# Replacements in a nanobody against a Campylobacter bilis DUF1828 protein

The target is a DUF1828 domain-containing protein from Campylobacter bilis: MFICTKKDDCIKLSDGSETLRMLSLRGLDFDSEERLKDLQAIFYDFNIQKQNDDLFIFCKENELQARQANLIQAFVSINTI

The starting nanobody, numbered sequentially along the chain, is: QVQLQESGGGSVQAGGSLKLSCAASGRTDSIFNMGWFRQAPGQDREFVATIDPLGDTDYADSVKGRFTISRDNAKNTGYLQMNSLKPEDTAVYYCAALRAGYIRDPRTYDYWGQGTQVTVSS

The two are predicted to dock like this:
């Protein structure tokens, strides 16, 4: 489900581009200014960064379990846009 | 809450090199990307490079192989080494920091420096 990369005590959690790819396959895109604003609001709420279709966060090792739970909630929110 | 200050801009001849620095201060305890954007007269601000807290990088195609972004997390400072400079690289270069959003989109970056001029003459 998540791709986890670690360097020192910093962890990068990625969805492997799955969430936005699944929405694109359903014909939903985020090209409009309104949809980009909605998506950005979710990104701010959950500290999510986006590169192409890849969604990811950074956290410390001792936060990993909580941040995985937060990411699941964020992906649910994105799917309801 | 985060202040960014660029340095290292200037004038060089084509084929030359410059190294830009971006010092971050203030509330730097947040994990964020550091990035560089540039703007030439009459053009939109253009993505150049970004580096994440793990040191993973992303570059615009126009600078790949010529520019290298790096960061020193202990000093809260990012660097952009610019080699094989071309006149087309002439622009004001901006350091930026991102907590959340699209790493290549300047509209989602929260913090910006004031910019430093880079001029490459032929």
């Amino acid at each position: 489900m998540f791709i986890c990369t670690k360097k020192d005590d910093c962890i990068k959690l990625s969805d492997g581009s799955e969430t936005l790819r699944m929405l694109s396959l359903r014909g939903l895109d985020f090209d409009s200014e309104e949809r980009l604003k909605d998506l950005q609001a979710i990104f701010y709420d959950f500290n999510i960064q986006k590169q192409n279709d890849d969604l990811f966060i950074f956290c410390k090792e001792n936060e990993l379990q909580a941040r995985q739970a937060n990411l699941i909630q964020a992906f649910v929110s994105i799917n309801t846009i | 809450q985060v202040q960014l200050q660029e340095s290292g801009g200037g004038s060089v001849q084509a084929g030359g090199s410059l190294k830009l620095s971006c010092a971050a201060s203030g509330r730097t305890d947040s994990i964020f990307n550091m990035g560089w954007f540039r703007q030439a007269p009459g053009q939109d601000r253009e993505f150049v490079a970004t580096i994440d807290p793990l040191g993973d990088t992303d570059y615009a195609d126009s600078v790949k192989g010529r520019f290298t972004i790096s960061r020193d997390n202990a000093k809260n400072t990012g660097y952009l080494q610019m080699n094989s400079l071309k006149p087309e690289d002439t622009a004001v270069y901006y350091c930026a920091a991102l907590r959340a959003g699209y790493i290549r989109d300047p509209r989602t970056y929260d913090y910006w420096g004031q910019g430093t001029q880079v001029t490459v003459s032929s």

All structures and binding effects here come from computation rather than measurement.

## Trial 1: Gly101 to Ser and Asp110 to Leu

If the binder takes on Gly101 to Ser and Asp110 to Leu, its engagement with the target is predicted to be severely impaired. In the starting design, Gly101 in CDR3 makes backbone-to-backbone hydrogen bonds with target Ile48 and Lys50, while Asp110 hydrogen bonds to target Tyr44. The variant cannot be placed reliably. A side chain at 101 may crowd the backbone pairing, and leucine cannot supply aspartate's hydrogen bond, so either could be responsible.

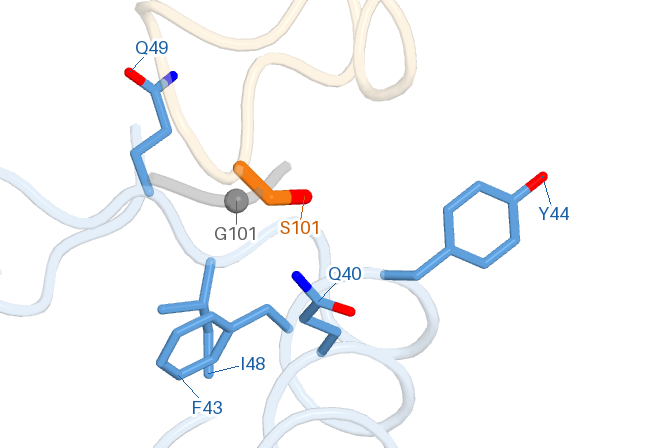
Gly101 to Ser near target Gln40, Phe43, Tyr44, Ile48 and Gln49, with the old side chain gray, the new one orange and target residues blue. The close-ups each come from a single predicted structure, whose polar contacts are dashed; the discussion ignores those that don't recur across predictions.

## Trial 2: Asp52 to Asn

For Asp52 to Asn, predicted binding to the target is roughly steady. Asn keeps this CDR2 position's contact with target Phe58 but loses the salt bridge to target Lys12. Binder Asp56 also loses its bridge to Lys12, and binder Arg99 its backbone hydrogen bond to target Gln49. The exposed charge pairs may contribute little, since water competes for them. The starting design remains the running best.

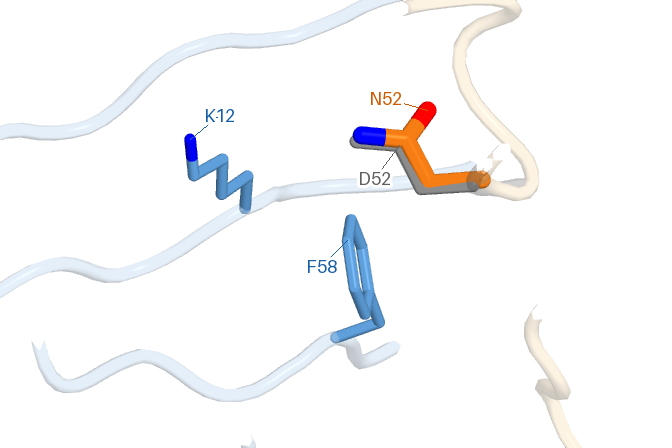
Asp52 to Asn, with target Lys12 and Phe58.

## Trial 3: Gly101 to Asn and Asp110 to Ile

With Gly101 to Asn and Asp110 to Ile, predicted binding suffers, and no dependable binding position emerges. These replacements again touch the backbone pairing with target Ile48 and Lys50 and remove the carboxylate that bonds to target Tyr44. Their effects cannot be separated.

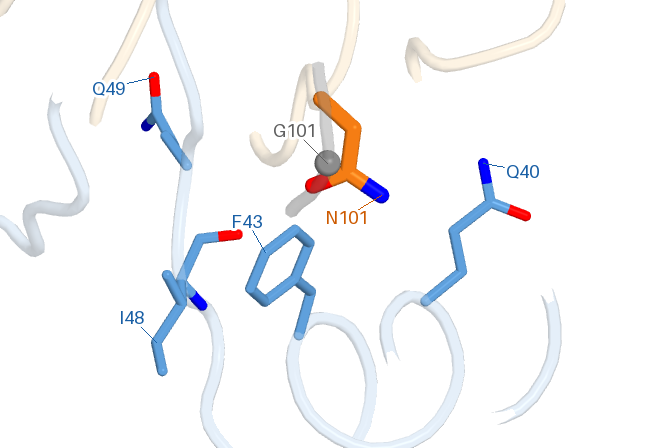
Gly101 to Asn, with target Gln40, Phe43, Ile48 and Gln49.

## Trial 4: Gly101 to Ser and Tyr102 to Ala

In the variant with Gly101 to Ser and Tyr102 to Ala, the binder's predicted hold is much weaker. Tyr102 in CDR3 lies against target Leu36, Phe43 and Lys50, and alanine removes its ring. The new complex is uncertain, but Asp110 is intact this time, so suspicion grows around Gly101.

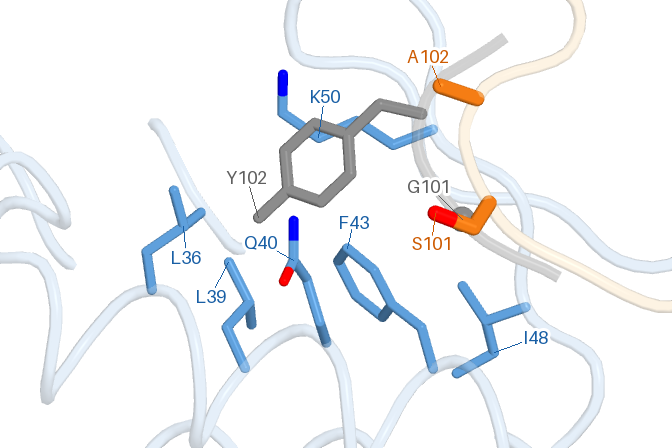
Gly101 to Ser and Tyr102 to Ala, with target Leu36, Phe43, Ile48 and Lys50.

## Trial 5: Asn33 to His and Gly101 to Asn

The variant with Asn33 to His and Gly101 to Asn is predicted to underperform the running best by a wide margin. Asn33 in CDR1 hydrogen bonds to target Gln49, between the residues that Gly101 pairs with. Both replacements may therefore disturb the same stretch of target, though the modelled complex is too unsure to show how.

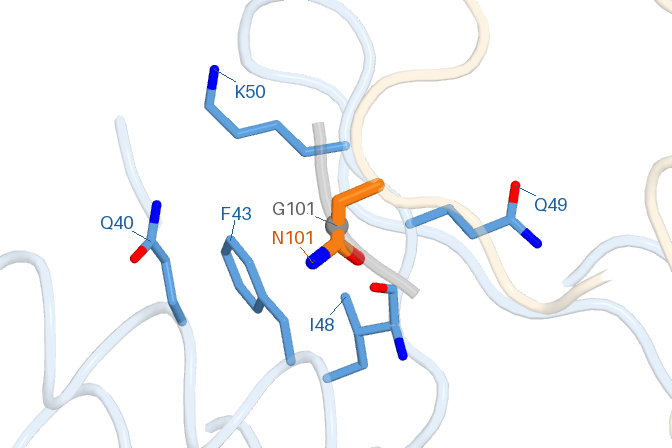
Gly101 to Asn, with target Gln40, Phe43, Ile48, Gln49 and Lys50.

## Trial 6: Ala100 to Thr and Thr108 to Ile

If the binder takes on Ala100 to Thr and Thr108 to Ile, its engagement will likely be badly impaired. Ala100 in CDR3 nestles against target Phe43, Tyr44 and Asn47, and its backbone bonds to target Gln40, which binder Thr108 also touches. No trustworthy arrangement is found for the variant. Branching close to the backbone at 100, or a greasier neighbor for Gln40, might be the trouble.

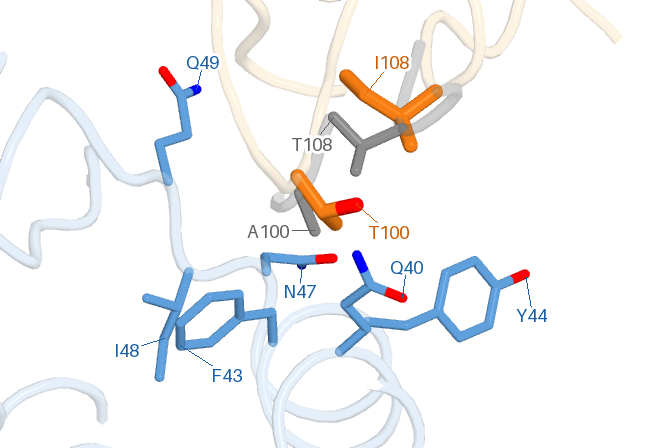
Ala100 to Thr and Thr108 to Ile, with target Gln40, Phe43, Tyr44 and Asn47.

## Trial 7: Ala100 to Phe and Arg107 to Tyr

For Ala100 to Phe and Arg107 to Tyr, predicted binding is far lower, and the binder's placement is unresolved. A rigid ring may fit poorly where alanine meets the target helix at Phe43 and Tyr44. Arg107 has no lasting target contact, but replacing it could still reshape CDR3.

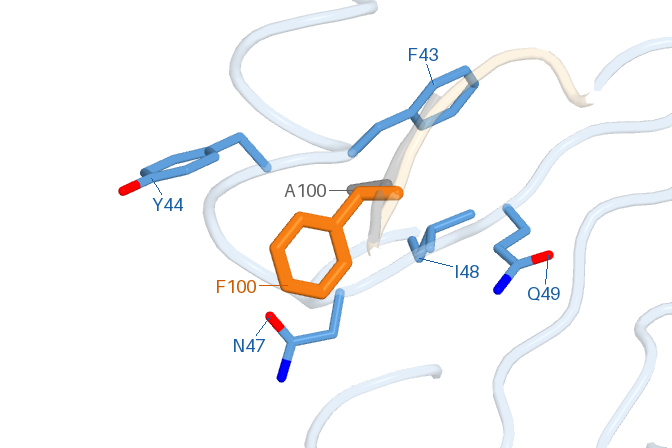
Ala100 to Phe, with target Phe43, Tyr44 and Asn47.

## Trial 8: Leu54 to Tyr and Arg99 to Ile

With Leu54 to Tyr and Arg99 to Ile, predicted binding suffers greatly. Leu54 in CDR2 sits among target Thr5, Lys7, Cys10, Lys12 and Phe58. Arg99 in CDR3 hydrogen bonds to target Asn47 and the backbone of target Tyr44. The variant has no convincing docked structure. Tyrosine may be too large for leucine's place, and isoleucine has no polar group to stand in for arginine's.

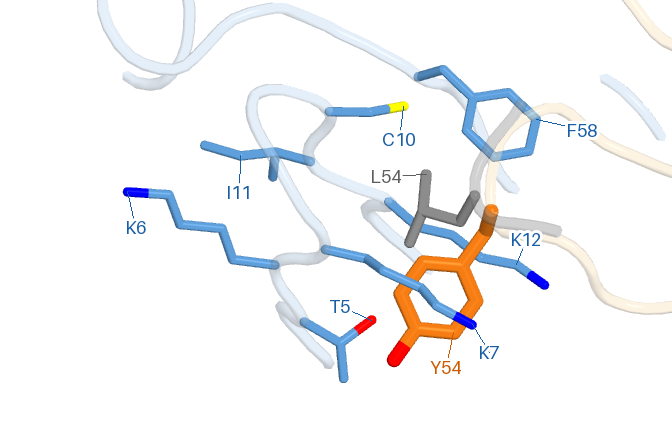
Leu54 to Tyr, with target Thr5, Lys7, Cys10, Lys12 and Phe58.

## Trial 9: Pro53 to Tyr

In the Pro53 to Tyr variant, the binder's predicted hold is stronger. Proline in CDR2 touches target Phe58, whereas tyrosine lies against target Asp8 and Cys10 and hydrogen bonds to Asp8.

The neighbors adjust too. Binder Phe32 settles against target Cys10 and Phe58 as binder Ile31 leaves Phe58 and Cys59, and binder Leu54 trades target Cys10 for Lys6. The gain could come from the ring's longer reach, this rearrangement, or both. Tyr53 is carried forward in the new running best.

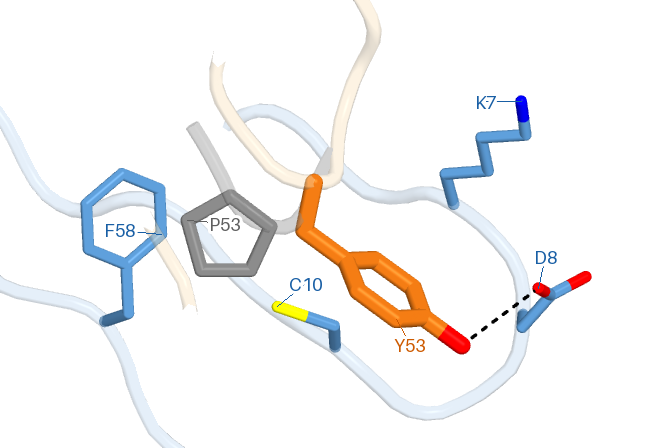
Pro53 to Tyr, with target Lys7, Asp8, Cys10 and Phe58.

## Trial 10: Arg99 to Tyr

The Arg99 to Tyr variant is predicted to underperform the running best. Tyrosine still hydrogen bonds to target Asn47 and rests against it, but loses both the contact with target Tyr44 and the bond to its backbone. Arginine's flexible chain and spread of donors probably suit the end of this helix better than a stiff ring does.

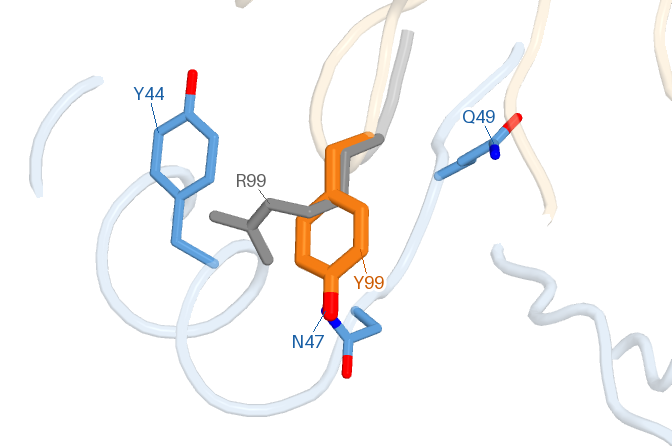
Arg99 to Tyr, with target Tyr44, Asn47 and Gln49.

## Trial 11: Gly101 to Leu and Tyr102 to Phe

If the binder takes on Gly101 to Leu and Tyr102 to Phe, its engagement will likely be severely impaired. The complex is again poorly defined. Phenylalanine retains the ring that meets target Leu36, Phe43 and Lys50, so the likelier cause is leucine's bulk where the two backbones pair.

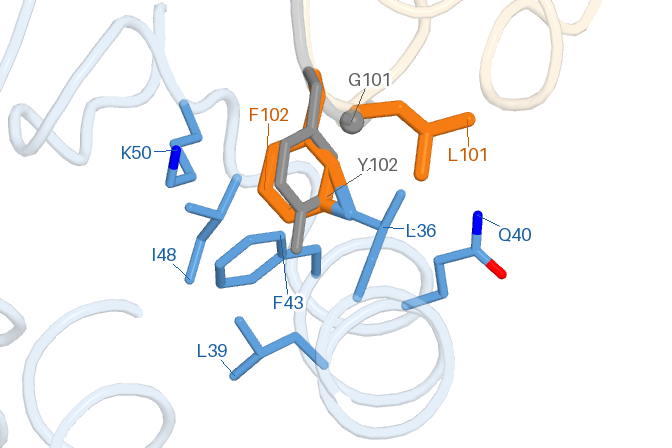
Gly101 to Leu and Tyr102 to Phe, with target Leu36, Phe43, Ile48 and Lys50.

## Trial 12: Asn33 to Thr and Ala100 to Lys

For Asn33 to Thr and Ala100 to Lys, predicted binding is about steady. Threonine preserves the hydrogen bond to target Gln49, and lysine stays against target Tyr44 and Asn47 while losing Phe43. Binder Leu54 loses touch with target Thr5, binder Asp58 its bond to target Gln51, and binder Arg99 its bond to the Tyr44 backbone.

Position 100 can evidently hold a long side chain, perhaps because lysine can bend away toward solvent. Neither replacement is kept.

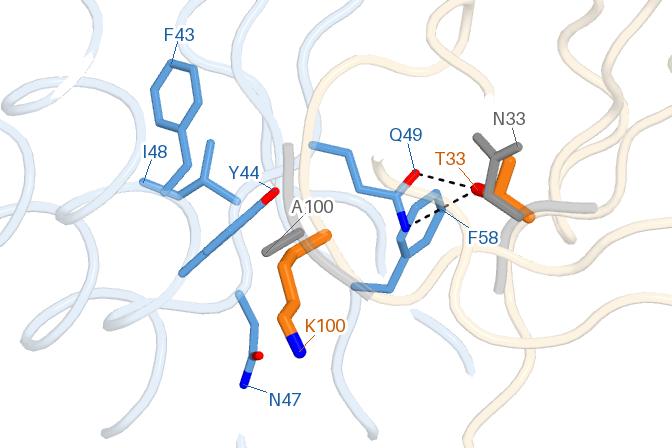
Asn33 to Thr and Ala100 to Lys, with target Phe43, Tyr44, Asn47 and Gln49.

## Trial 13: Asp52 to Glu and Tyr53 to Trp

With Asp52 to Glu and Tyr53 to Trp, predicted binding suffers. Glutamate keeps the salt bridge to target Lys12 and the contact with target Phe58. Tryptophan touches target Cys10 but gives up Asp8, and binder Asp58 loses its bond to target Gln51. Enlarging two adjacent residues may displace CDR2, though neither can be singled out.

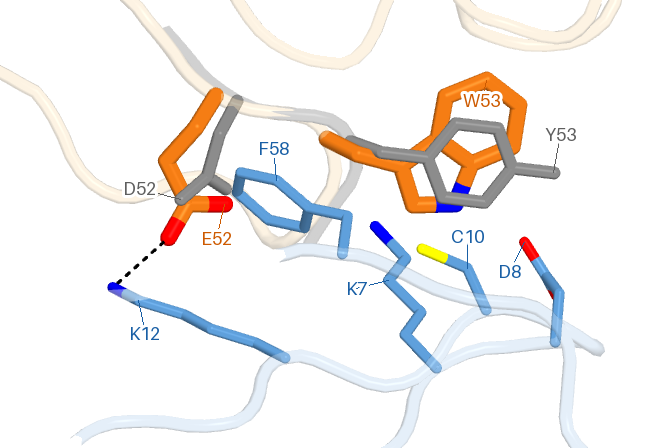
Asp52 to Glu and Tyr53 to Trp, with target Asp8, Cys10, Lys12 and Phe58.

## Trial 14: Tyr53 to Phe and Tyr102 to Ala

In the variant with Tyr53 to Phe and Tyr102 to Ala, the predicted hold is essentially unchanged. Phe53 keeps target Cys10 but loses Asp8. Ala102 only grazes target Gln40 and Lys50, and binder Leu98 loses a backbone bond to target Gln49.

Unless the two effects cancel, neither the hydroxyl at 53 nor the ring at 102 is essential, which points further toward Gly101 in trial 4. The running best stays as it is.

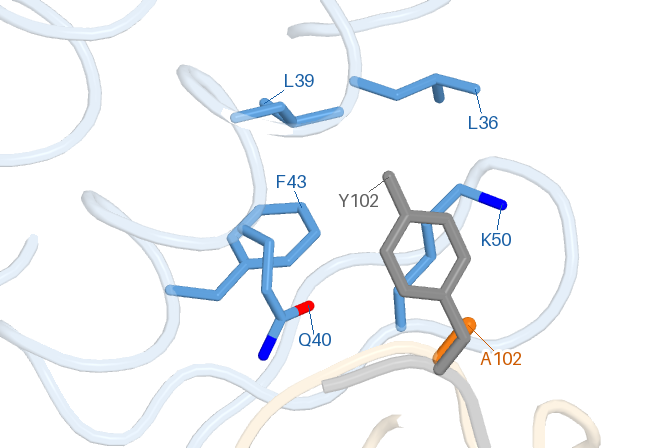
Tyr102 to Ala, with target Leu36, Gln40, Phe43 and Lys50.

## Trial 15: Asn33 to Gln and Tyr102 to Trp

The variant with Asn33 to Gln and Tyr102 to Trp is predicted to outperform the running best. Glutamine keeps the hydrogen bond to target Gln49 and, being longer, also lies against it. Tryptophan retains target Phe43 and Lys50 while exchanging Leu36 for Leu39 and Gln40. Either closer fit could explain the gain, and both replacements are carried forward.

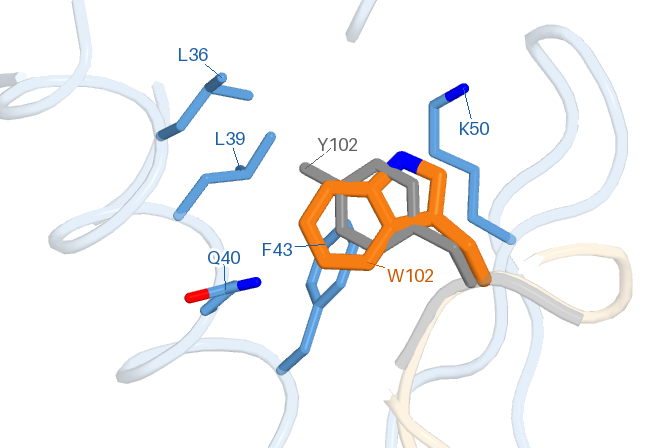
Tyr102 to Trp, with target Leu36, Leu39, Gln40, Phe43 and Lys50.

## Trial 16: Leu54 to Gln and Asp56 to Trp

If the binder takes on Leu54 to Gln and Asp56 to Trp, its engagement is expected to be greatly impaired. Leu54 now rests on target Thr5, Lys6, Lys12 and Phe58, while Asp56 forms a salt bridge with Lys12. The variant cannot be positioned with any certainty. Since trial 2 tolerates losing that bridge, a polar group in leucine's place or tryptophan's bulk seems the more plausible cause.

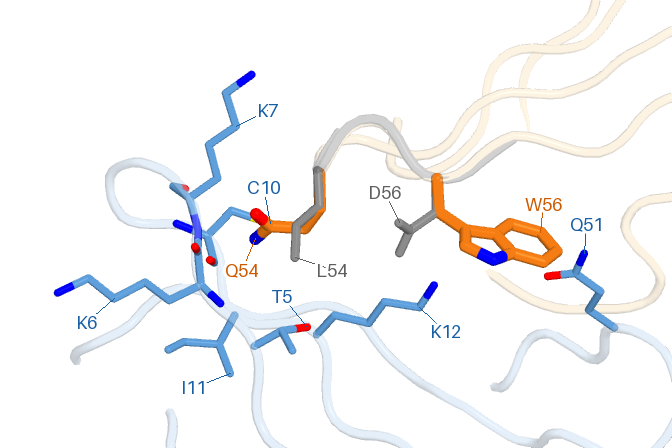
Leu54 to Gln and Asp56 to Trp, laid onto the earlier design's pose, with target Thr5, Lys6, Lys12 and Gln51.

## Trial 17: Gln33 to Tyr

For Gln33 to Tyr, predicted binding is far lower. The ring touches target Gln49 and Phe58, but the hydrogen bond to Gln49 disappears. Binder Tyr53 also lets go of target Asp8, and binder Leu54 of target Lys6. New contacts from binder Ala100 to target Phe43 and binder Thr108 to target Gln40 do not compensate. The ring probably shifts the binder while leaving Gln49 without its polar partner.

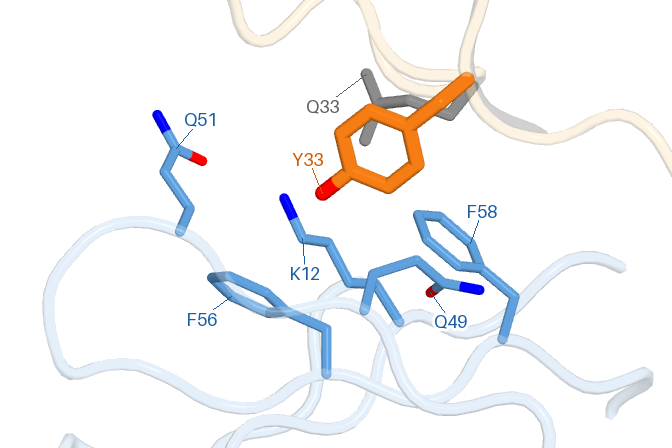
Gln33 to Tyr, with target Gln49, Gln51, Phe56 and Phe58.

## Trial 18: Ser30 to Asn and Trp102 to Ser

With Ser30 to Asn and Trp102 to Ser, predicted binding improves. Position 30 in CDR1 has no persistent target contact before or after. Ser102 gives up tryptophan's contacts with target Leu39, Gln40 and Phe43 and only brushes Lys50, while binder Asp58 no longer presses against target Gln51. The contacts do not explain the gain, and neither replacement can be credited alone. Both are kept.

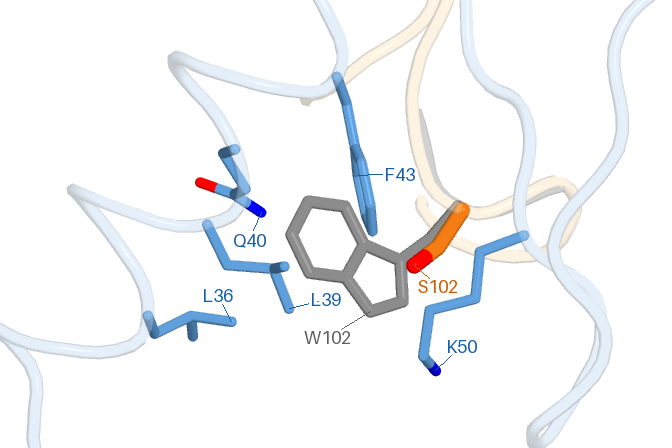
Trp102 to Ser, with target Leu39, Gln40, Phe43 and Lys50.

## The overall best design

The trial 18 variant is the overall best: QVQLQESGGGSVQAGGSLKLSCAASGRTDNIFQMGWFRQAPGQDREFVATIDYLGDTDYADSVKGRFTISRDNAKNTGYLQMNSLKPEDTAVYYCAALRAGSIRDPRTYDYWGQGTQVTVSS

Relative to the start, it carries Ser30 to Asn, Asn33 to Gln, Pro53 to Tyr and Tyr102 to Ser. It is predicted to bind far better, and its interface is modelled with confidence.

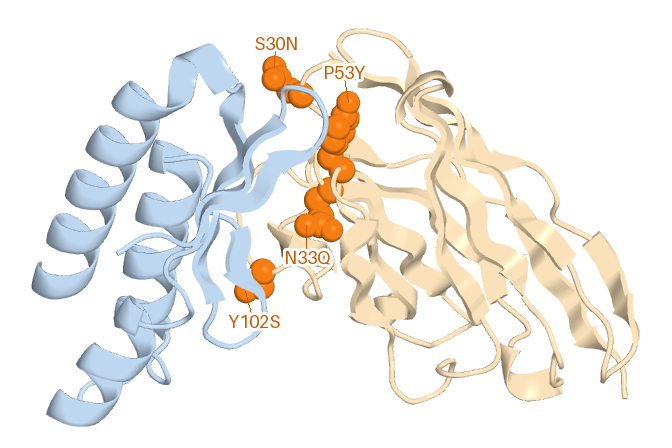
The whole final complex, with the target pale blue, the binder pale orange and side chains that differ from the start as orange spheres.

## What this target wants from a binder

The predictions favor a CDR3 that pairs its backbone with target Ile48 and Lys50 through binder Gly101 and Ile103. Keep the glycine: every variant replacing it fares worse, although each carries a second replacement. Arginine at binder 99 is favored over tyrosine for reaching target Asn47 and the Tyr44 backbone. Alanine suits binder 100 and lysine appears tolerated, while threonine and phenylalanine occur only in losing pairs. Binder 102 does not need a large side chain.

Target Gln49 appears to want a modest hydrogen-bonding partner at binder 33. Glutamine is the one retained, asparagine and threonine also make the bond, and tyrosine is best avoided.

Around target Cys10 and Phe58, the predictions favor binder Phe32, Tyr53 and Leu54 together. Tyrosine at 53 is the only isolated replacement that improves predicted binding, though its bond to target Asp8 may be dispensable. Both pairs that replace Leu54 do much worse, so leucine is the safer choice. Binder Asp52 and Asp56 complement target Lys12, but their salt bridges seem less important than preserving the fit of CDR2 and the backbone pairing of CDR3.